One phenylalanine near the end of the target draws in side chains from all three helices of the binder. It belongs to a group of four, two pairs split by a single leucine, that gives the site its aromatic character. The target is a DUF1640 domain-containing protein from Helcococcus ovis, and the binder is a three-helix minibinder of 67 residues. Every structure and every effect described here is computed by a prediction model, not measured, and whether any of these designs binds is unknown.

Target sequence: MNRTFLKGLGLEQEAIEAIMAEYGTDVNGLKDKVSKLEEDKKSLEDSLKSFEGVDIKKLQEDNENLKNTYENQIKDIKISNAIEKALSGANAKHSDLLIGKFDKGKIKITKDGNIEGIDKLLKFFLFFQVVETKRL
Starting binder sequence: SDRLRQIVALMMRTMDQGRRARRSGSLRDMEILISLINDLLVELAEISDEEFEEVMRMLAEEVARQQ

Structure prediction before any mutation:
Amino acid sequence: MNRTFLKGLGLEQEAIEAIMAEYGTDVNGLKDKVSKLEEDKKSLEDSLKSFEGVDIKKLQEDNENLKNTYENQIKDIKISNAIEKALSGANAKHSDLLIGKFDKGKIKITKDGNIEGIDKLLKFFLFFQVVETKRL
Amino acid sequence: SDRLRQIVALMMRTMDQGRRARRSGSLRDMEILISLINDLLVELAEISDEEFEEVMRMLAEEVARQQ
């Protein structure tokens, strides 16, 4: 768009100046949008570069594996404690050697970190101790 | 109710094995006891508190009957 082209159409000078002013505003508006998009692109490229070499899927897998490992360790400790309590009245000097024979894969842990059924098991052992005391 | 009776029977076997393990002190008797405790824990994890109270009542009756 230029003044020579508009003059060739037979437009008066005042009309040409009004058109060129509006054209300049439109071009500046587009230039501002291009500049903003270039800034946004640069910002996104910098953000993507900060993630370069990071495997999000790998991190998620590692976190899940760590969580499962930790939960299994808690399960082992709680099972060990329950076995030691259950065996205390049964001459439990071998309890540490026997703990590996317990089927920990069938044990469920609640959301609160408790072994399902452990409270019931301990109540049963308390009952058993009472029964044995009465037999003296 | 057959399930609850089976749990009571398992409890009775566990008590008998507990007594045997105390008398013998043997590793074999302790291994058997741990196997029974494992089975019992699995069953107790799957029943409700109401079912457990019934199991304990049934167990108390069975123990009293053997006196």
């Amino acid at each position: 768009m230029n003044r020579t082209f508009l003059k060739g159409l037979g437009l008066e000078q005042e009309a040409i100046e009004a058109i060129m002013a509006e054209y300049g505003t439109d071009v500046n508006g587009l230039k501002d949008k291009v500049s903003k998009l270039e800034e946004d692109k640069k910002s996104l490229e910098d953000s993507l570069k900060s993630f370069e070499g990071v495997d999000i899927k790998k991190l998620q897998e590692d976190n899940e594996n760590l969580k499962n490992t930790y939960e299994n360790q808690i399960k082992d400790i709680k099972i060990s404690n329950a076995i030691e309590k259950a065996l205390s009245g049964a001459n439990a000097k071998h309890s540490d050697l026997l703990i590996g024979k317990f089927d920990k894969g069938k044990i469920k842990i609640t959301k609160d970190g408790n072994i399902e059924g452990i409270d019931k098991l301990l109540k049963f052992f308390l009952f058993f101790q009472v029964v044995e005391t009465k037999r003296l | 109710s057959d399930r609850l009776r089976q749990i009571v029977a398992l409890m009775m076997r566990t008590m008998d094995q507990g007594r045997r393990a105390r008398r013998s002190g043997s590793l074999r008797d302790m291994e058997i006891l741990i196997s029974l405790i494992n089975d019992l824990l699995v069953e107790l994890a799957e029943i409700s508190d109401e079912e457990f109270e019934e199991v304990m009542r049934m167990l108390a009756e069975e123990v009293a009957r053997q006196q």

The phenylalanine in question is target Phe124. In the starting design it meets binder residues Met11, Thr14 and Met15 from helix 1, Leu40 from helix 2 and Leu59 from helix 3. Target Phe127, close by, is covered by Met56, Leu59, Ala60 and Val63 of helix 3. Helix 2 of the binder runs over a second hydrophobic patch: Leu41 lies on target Ile107, Ile115, Gly117 and Leu121, while Met30 and Ile34 reach target Leu98. Charged target residues edge the site, with Lys120 and Lys123 on one side and Glu132 and Arg135 on another.

The starting design serves as the first template. A substitution is carried forward only when it is predicted to improve on the template of the moment.

## Trial 1: R22I

Binder Arg22, in helix 1, hydrogen-bonds to the backbone of target Gly89, lies against Gly89 and Ala90, and forms a salt bridge with target Glu132. R22I replaces it with an uncharged, hydrophobic side chain. By prediction, R22I is binding-neutral, and the template stays as it is. The isoleucine finds no lasting contact with the target. The contacts alone do not explain why losing so many polar interactions costs nothing.

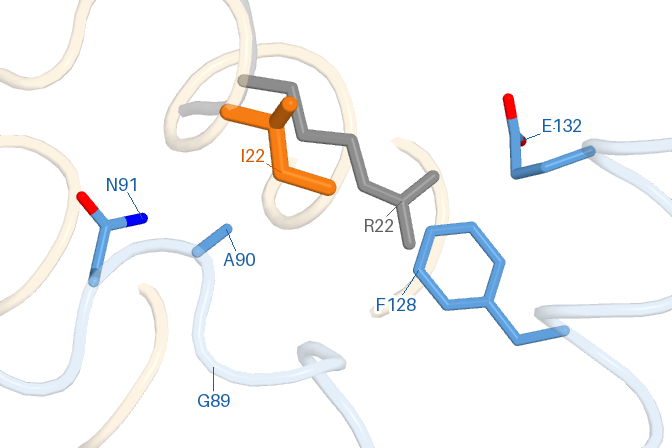
Close-up of R22I, with the old side chain in gray, the new one in orange and target residues Gly89, Ala90, Asn91, Phe128 and Glu132 in blue. Dashes in these pictures mark polar contacts in a single prediction; the discussion ignores those that don't recur across predictions.

## Trial 2: M15F

Binder Met15, in helix 1, rests on target Phe124 and Phe128. M15F keeps the position hydrophobic but makes it aromatic. Incorporating M15F is predicted not to alter affinity, so the template is unchanged. Phe15 lies on target Phe128, Val131 and Glu132, and gives up Phe124. One hydrophobic surface is probably being traded for another of similar worth.

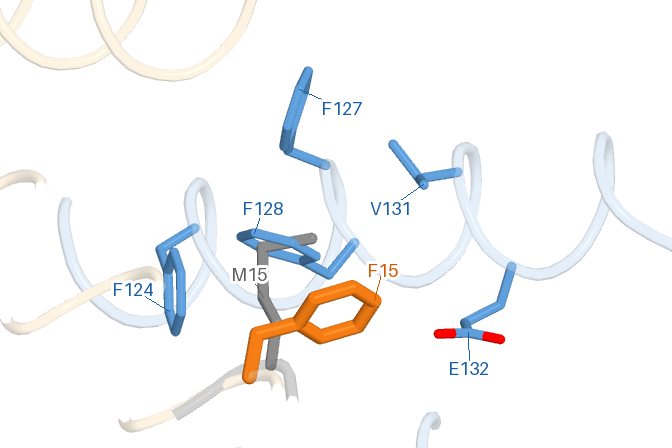
Close-up of M15F beside target residues Phe124, Phe127, Phe128, Val131 and Glu132.

## Trial 3: A45N and D49Y

Two binder residues change together. Ala45, in helix 2, touches target Glu116, and Asp49, in helix 3, forms a salt bridge with target Lys120. The grip of the A45N, D49Y variant on the target is predicted neither to tighten nor to loosen, and the template stands. Asn45 hydrogen-bonds to target Asn114 and to the backbone of Gly117, while Tyr49 lies on Glu116 and Lys120 and hydrogen-bonds to Asp119. These new polar contacts may simply offset the lost salt bridge.

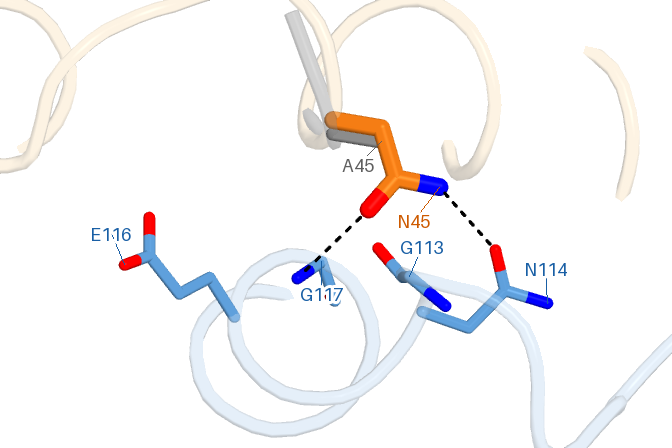
Close-up of A45N, with the old binder laid onto the new pose, near target residues Gly113, Asn114, Glu116 and Gly117.

## Trial 4: R19A and S48R

Binder Arg19, in helix 1, lies along target Phe128, Glu132 and Arg135. It forms a salt bridge with Glu132 but also sits close to the like charge of Arg135. Ser48, in a loop, makes only slight contact with target Lys120. Note: R19A with S48R is expected to leave the complex with the target unchanged, and neither is carried forward. Ala19 keeps just a trace of contact with Phe128 and Glu132, and Arg48 gains nothing at Lys120. Relief from the repulsion at Arg135 may help to balance the missing salt bridge.

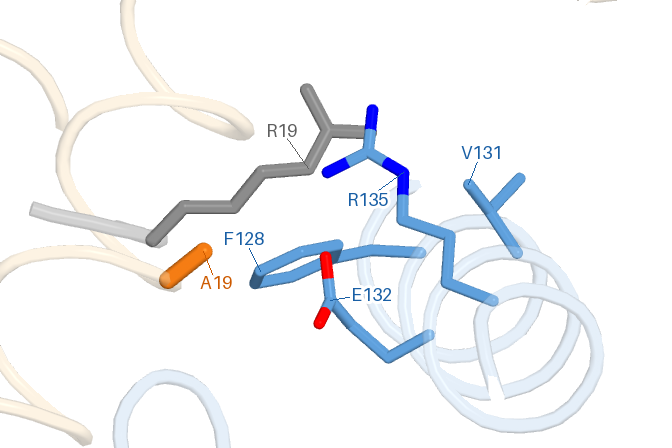
Close-up of R19A near target residues Phe128, Val131, Glu132 and Arg135.

## Trial 5: V8A and T14I

Both positions lie in helix 1 of the binder. Val8 has no lasting contact with the target, and Thr14 rests on target Phe124. V8A with T14I is predicted to be binding-neutral, leaving the template as it was. Ala8 still makes no lasting contact, and Ile14 still rests on Phe124. The unchanged contacts fit the unchanged prediction.

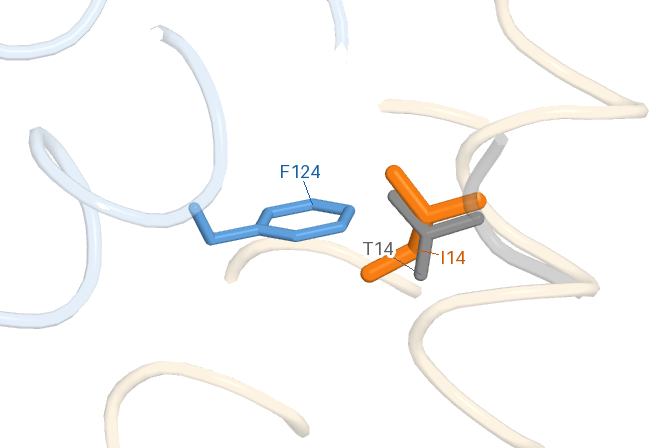
Close-up of T14I against target residue Phe124.

## Trial 6: R22A and N38S

Arg22 returns as a site of change, with the polar contacts to target Gly89, Ala90 and Glu132 described in the first trial. Binder Asn38, in helix 2, touches target Phe102 and Asp103 and hydrogen-bonds to the backbone of Asp103. Incorporating R22A and N38S is not predicted to alter affinity, and the template holds. Ala22 has no lasting contact, and Ser38 keeps only Phe102. As with R22I, the polar contacts of Arg22 appear dispensable in the model.

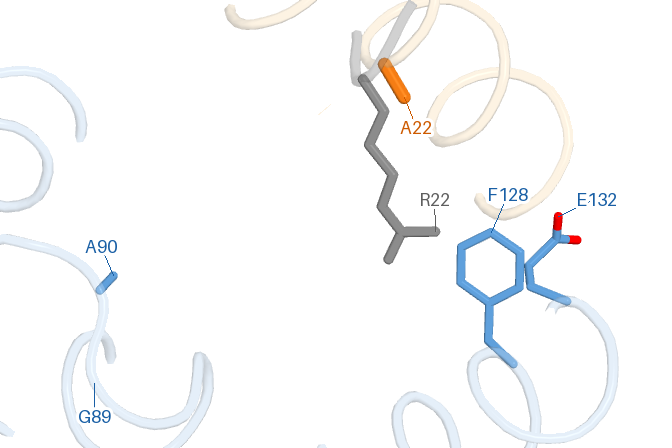
Close-up of R22A near target residues Gly89, Ala90, Phe128 and Glu132.

## Trial 7: L27F

Binder Leu27, in helix 2, rests on target Leu98. L27F offers a larger, aromatic side chain. The grip of the L27F variant on the target neither tightens nor loosens in the model, so the template is kept. Phe27 stays on Leu98 and also reaches target Lys101. The extra contact is with a charged residue, which may be why it adds little.

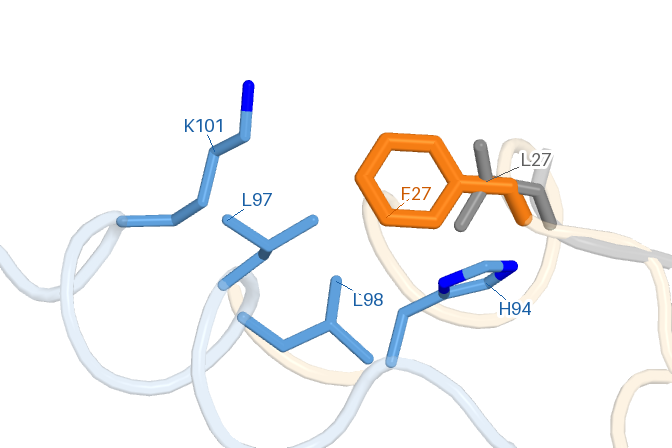
Close-up of L27F near target residues His94, Leu97, Leu98 and Lys101.

## Trial 8: F52W and A60D

Both residues belong to helix 3 of the binder. Phe52 covers target Lys120 and Lys123, and Ala60 rests on target Phe127. Note: F52W with A60D is expected to leave the complex with the target unchanged, and the template remains. Trp52 keeps both lysines and adds Phe124, whereas Asp60 almost loses Phe127. The wider aromatic contact may compensate for a charged side chain placed near a phenylalanine, though the pair cannot be separated.

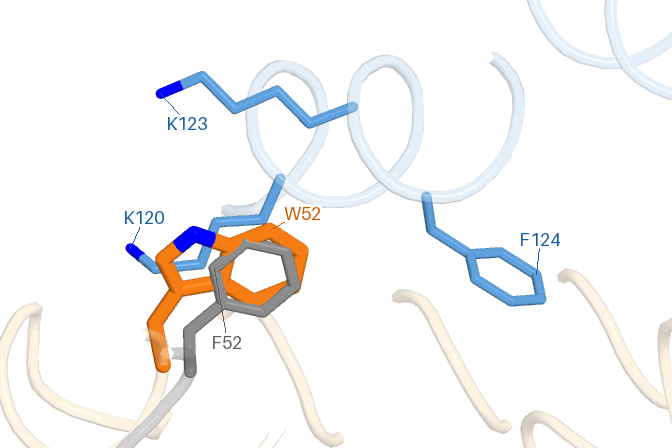
Close-up of F52W over target residues Lys120, Lys123 and Phe124.

## Trial 9: N38L

In the template, binder Asn38 touches target Phe102 and Asp103 and hydrogen-bonds to the backbone of Asp103. N38L gives up that polar group for a hydrophobic side chain. N38L is a predicted gain for binding, and it is carried forward into a new template. Leu38 lies on target Ile79 and Phe102, and neighboring Ile37 gains target Ile83. The likely reason is that a hydrophobic side chain suits these hydrophobic neighbors better than an amide does.

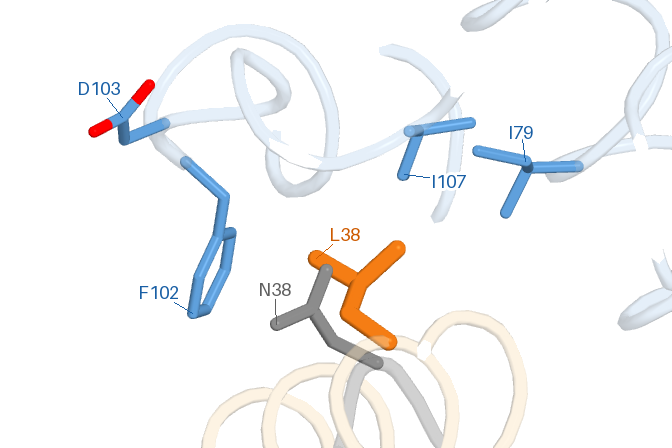
Close-up of N38L near target residues Ile79, Phe102, Asp103 and Ile107.

## Trial 10: I37T and L38N

In the current template, binder Ile37 lies on target Ile83, Leu121 and Phe125, and Leu38 on Ile79 and Phe102. I37T makes the first position more polar, and L38N restores the earlier asparagine. Incorporating both is predicted to reduce affinity, so the template keeps Ile37 and Leu38. Thr37 touches Phe102, Leu121 and Phe125 but loses Ile83. Asn38 recovers its hydrogen bond to the backbone of Asp103 and loses Ile79. Undoing N38L could account for the drop, so any share due to I37T remains unknown.

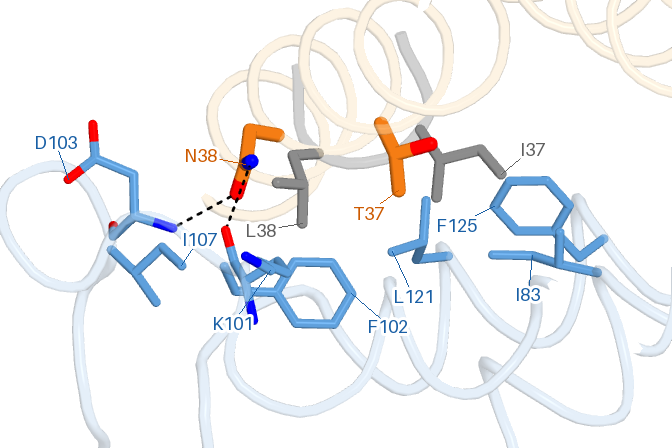
Close-up of I37T and L38N near target residues Ile83, Lys101, Phe102, Asp103, Ile107, Leu121 and Phe125.

## Trial 11: M30Y and F52Q

Binder Met30, in helix 2, lies on target Leu87, Asn91 and Leu98, while Phe52 covers Lys120 and Lys123. The grip of the M30Y, F52Q variant on the target loosens greatly, by prediction, and neither substitution is kept. Tyr30 touches Ala92 and Leu98 but no longer Leu87. Gln52 touches Lys120 and hydrogen-bonds to its backbone, losing Lys123. Both changes bring in polar groups and give up contacts, but the pair does not show which matters more.

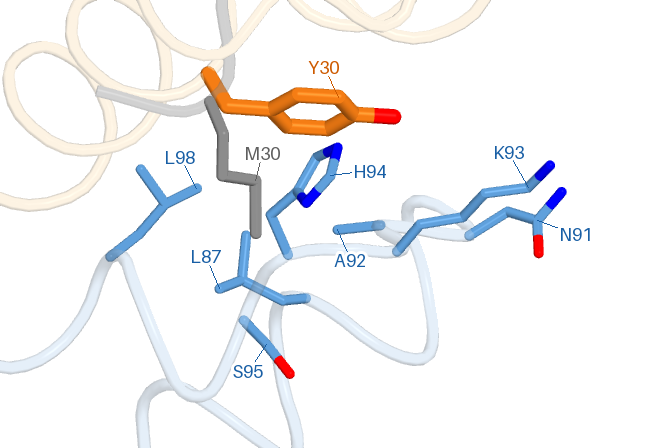
Close-up of M30Y near target residues Leu87, Asn91, Ala92, Lys93, His94, Ser95 and Leu98.

## Trial 12: S35I and F52Y

Binder Ser35, in helix 2, only grazes target Phe102, and Phe52 again covers Lys120 and Lys123. Note: S35I with F52Y is expected to leave the complex with the target unchanged, and the template stays. Ile35 now rests on Phe102. Tyr52 keeps both lysines and hydrogen-bonds to the backbone of Lys120 and Phe124. Tyrosine preserves the aromatic ring, which may be why the position tolerates it.

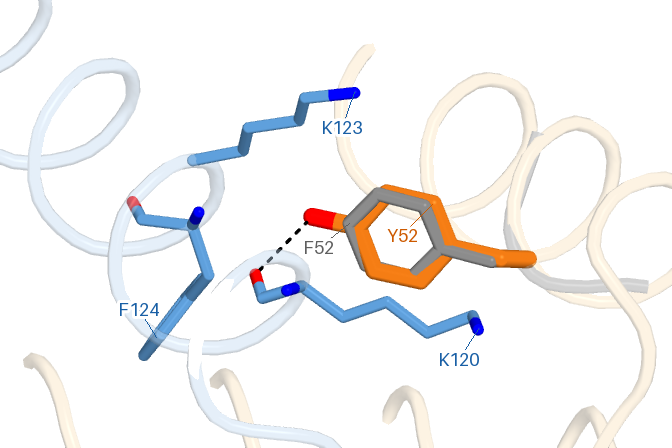
Close-up of F52Y near target residues Lys120, Lys123 and Phe124.

## Trial 13: G18F and F52T

Binder Gly18, in helix 1, has only slight contact with target Phe128, and Phe52 sits over Lys120 and Lys123. G18F with F52T is a large predicted loss for binding, and the template is retained. The model places this variant too uncertainly for its new contacts to be read. F52T removes an aromatic ring and G18F adds one, and nothing here shows which is responsible.

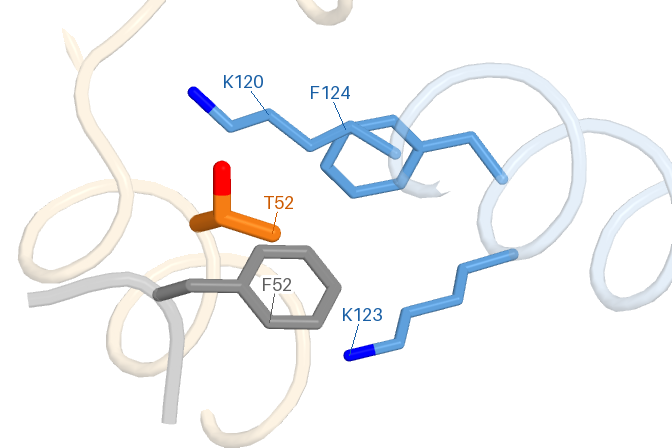
Close-up of F52T near target residues Lys120, Lys123 and Phe124.

## Trial 14: L41N

Binder Leu41, in helix 2, lies on target Ile79, Ile107, Ile115, Gly117 and Leu121. L41N places a polar amide there. Incorporating L41N is predicted to reduce affinity sharply, so Leu41 stays in the template. Asn41 touches only Phe102 and Leu121, and nearby Leu38 loses Ile79. A polar side chain is probably a poor match for so hydrophobic a pocket, and here no second substitution clouds the result.

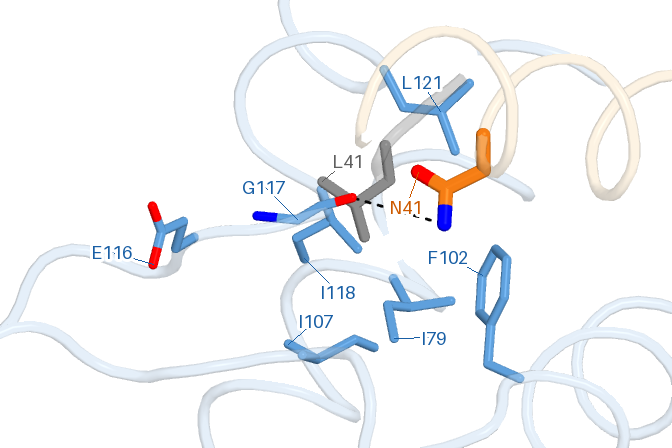
Close-up of L41N near target residues Ile79, Phe102, Ile107, Glu116, Gly117, Ile118 and Leu121.

## Trial 15: M15W and M30D

Binder Met15 rests on target Phe124 and Phe128, and Met30 on Leu87, Asn91 and Leu98. The grip of the M15W, M30D variant on the target loosens, by prediction, and the template is unchanged. Trp15 lies on Phe128 and Glu132 and hydrogen-bonds to Glu132, while Arg19 loses its packing there. Asp30 hydrogen-bonds to His94 and to the backbone of Lys93 and His94, but leaves both leucines. A charge in place of a hydrophobic side chain may be part of the cause, though M15W could contribute too.

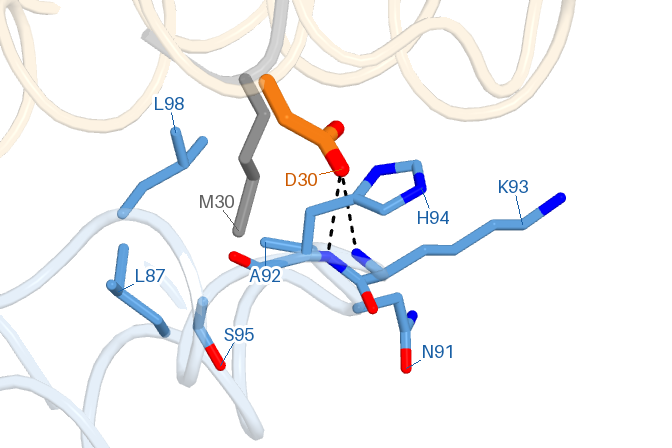
Close-up of M30D near target residues Leu87, Asn91, Ala92, Lys93, His94, Ser95 and Leu98.

## Trial 16: L44E

Binder Leu44, in helix 2, rests on target Lys120 and Leu121. L44E exchanges a hydrophobic side chain for a negatively charged one. Note: L44E is expected to leave the complex with the target unchanged, and the template keeps its leucine. Glu44 still touches Lys120 and hydrogen-bonds to the backbone of Leu121. Its charge is opposite to that of Lys120, which may make up for the lost hydrophobic contact.

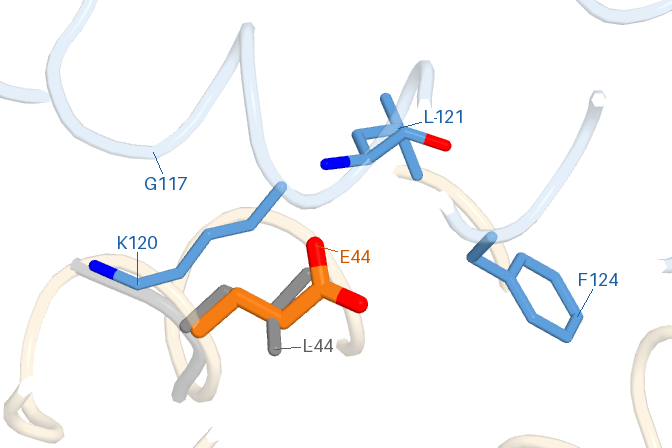
Close-up of L44E near target residues Gly117, Lys120, Leu121 and Phe124.

## Trial 17: G18L and A21V

Both residues lie in helix 1 of the binder and do little in the template: Gly18 grazes target Phe128, and Ala21 grazes Asn91. G18L with A21V is a predicted gain for binding, and both substitutions enter the new template. Leu18 lies on target Leu87, Phe125 and Phe128. Val21 touches Leu87, and its backbone hydrogen-bonds to Asn91. The added hydrophobic surface is the likely reason, though its two sources cannot be ranked.

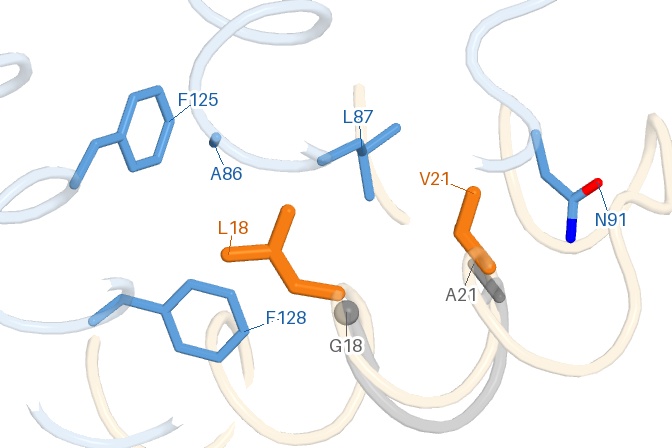
Close-up of G18L and A21V near target residues Ala86, Leu87, Asn91, Phe125 and Phe128.

## Trial 18: L18F and L27N

The template's new Leu18 touches target Leu87, Phe125 and Phe128, and Leu27 touches His94. Incorporating L18F and L27N is not predicted to alter affinity, so both leucines remain. Phe18 keeps all three contacts and adds Ala86, while Asn27 rests on Leu98 instead of His94. Phenylalanine is as hydrophobic a partner as leucine here, which may explain the even result.

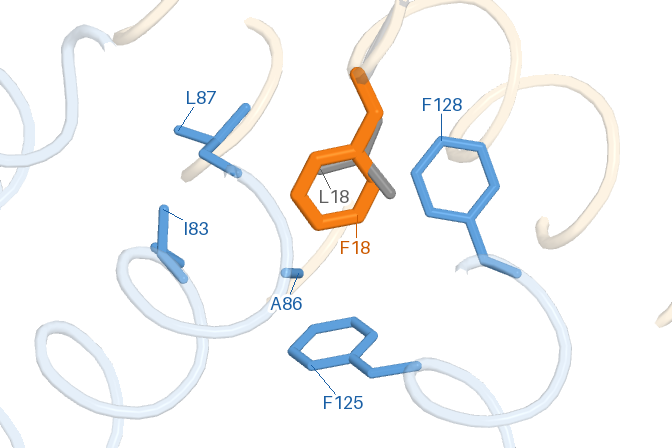
Close-up of L18F near target residues Ile83, Ala86, Leu87, Phe125 and Phe128.

## Trial 19: M15F and L59F

Binder Met15 now lies on target Phe124, Phe127, Phe128 and Val131, and Leu59, in helix 3, on Phe124 and Phe127. The grip of the M15F, L59F variant on the target tightens, by prediction, and both substitutions are carried forward. Phe15 keeps Phe127, Phe128 and Val131, Phe59 keeps both its partners, and Met56 gains Phe124. Aromatic side chains plausibly suit this aromatic cluster. M15F alone was neutral in the starting design, so the gain may depend on L59F or on the changed surroundings.

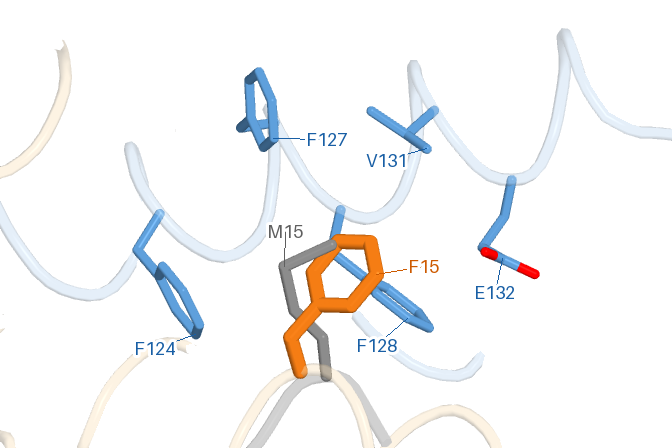
Close-up of M15F near target residues Phe124, Phe127, Phe128, Val131 and Glu132.

## The final design

The last template is the best design overall, with a predicted improvement over the start that is large. It carries N38L, G18L, A21V, M15F and L59F.

Final binder sequence: SDRLRQIVALMMRTFDQLRRVRRSGSLRDMEILISLILDLLVELAEISDEEFEEVMRMFAEEVARQQ

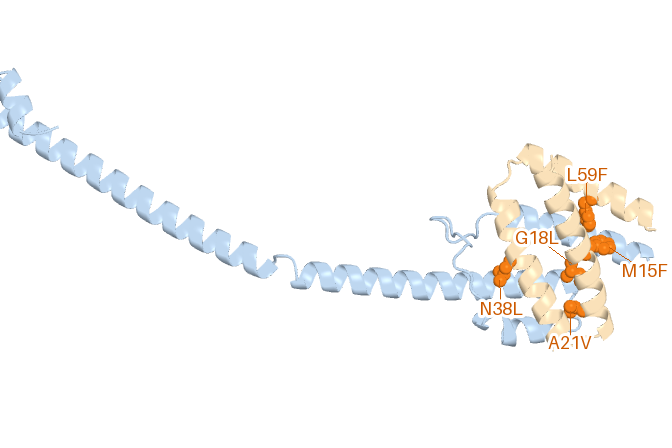
The whole final complex, with the target in pale blue, the binder in pale orange and the side chains that differ from the start as orange spheres.

## What this target wants from a binder

The predictions favor a binder that covers hydrophobic surface with hydrophobic side chains. Position 41 gives the clearest lesson: it calls for leucine or something similar against target Ile79, Ile107, Ile115 and Leu121, and asparagine there is costly. Position 38 also favors leucine over asparagine, even at the price of a hydrogen bond to the target backbone.

Around the target's phenylalanines, positions 15 and 59 favor phenylalanine as a pair, and positions 18 and 21 favor leucine and valine as a pair. Phenylalanine at 18 also seems acceptable in the later template. Position 52 seems to want an aromatic side chain: tryptophan and tyrosine appear in neutral pairs, glutamine and threonine in strongly losing ones. Methionine at 30 is best left alone, since tyrosine and aspartate there both belong to losing pairs, though neither was tested by itself.

The polar rim is more forgiving. Arg22 can be replaced without predicted cost, and so, within the pairs tried, can Arg19 and Asp49. Position 44 accepts glutamate beside target Lys120. The main thing to avoid is a polar side chain buried against the hydrophobic patches, even one that finds a new hydrogen bond.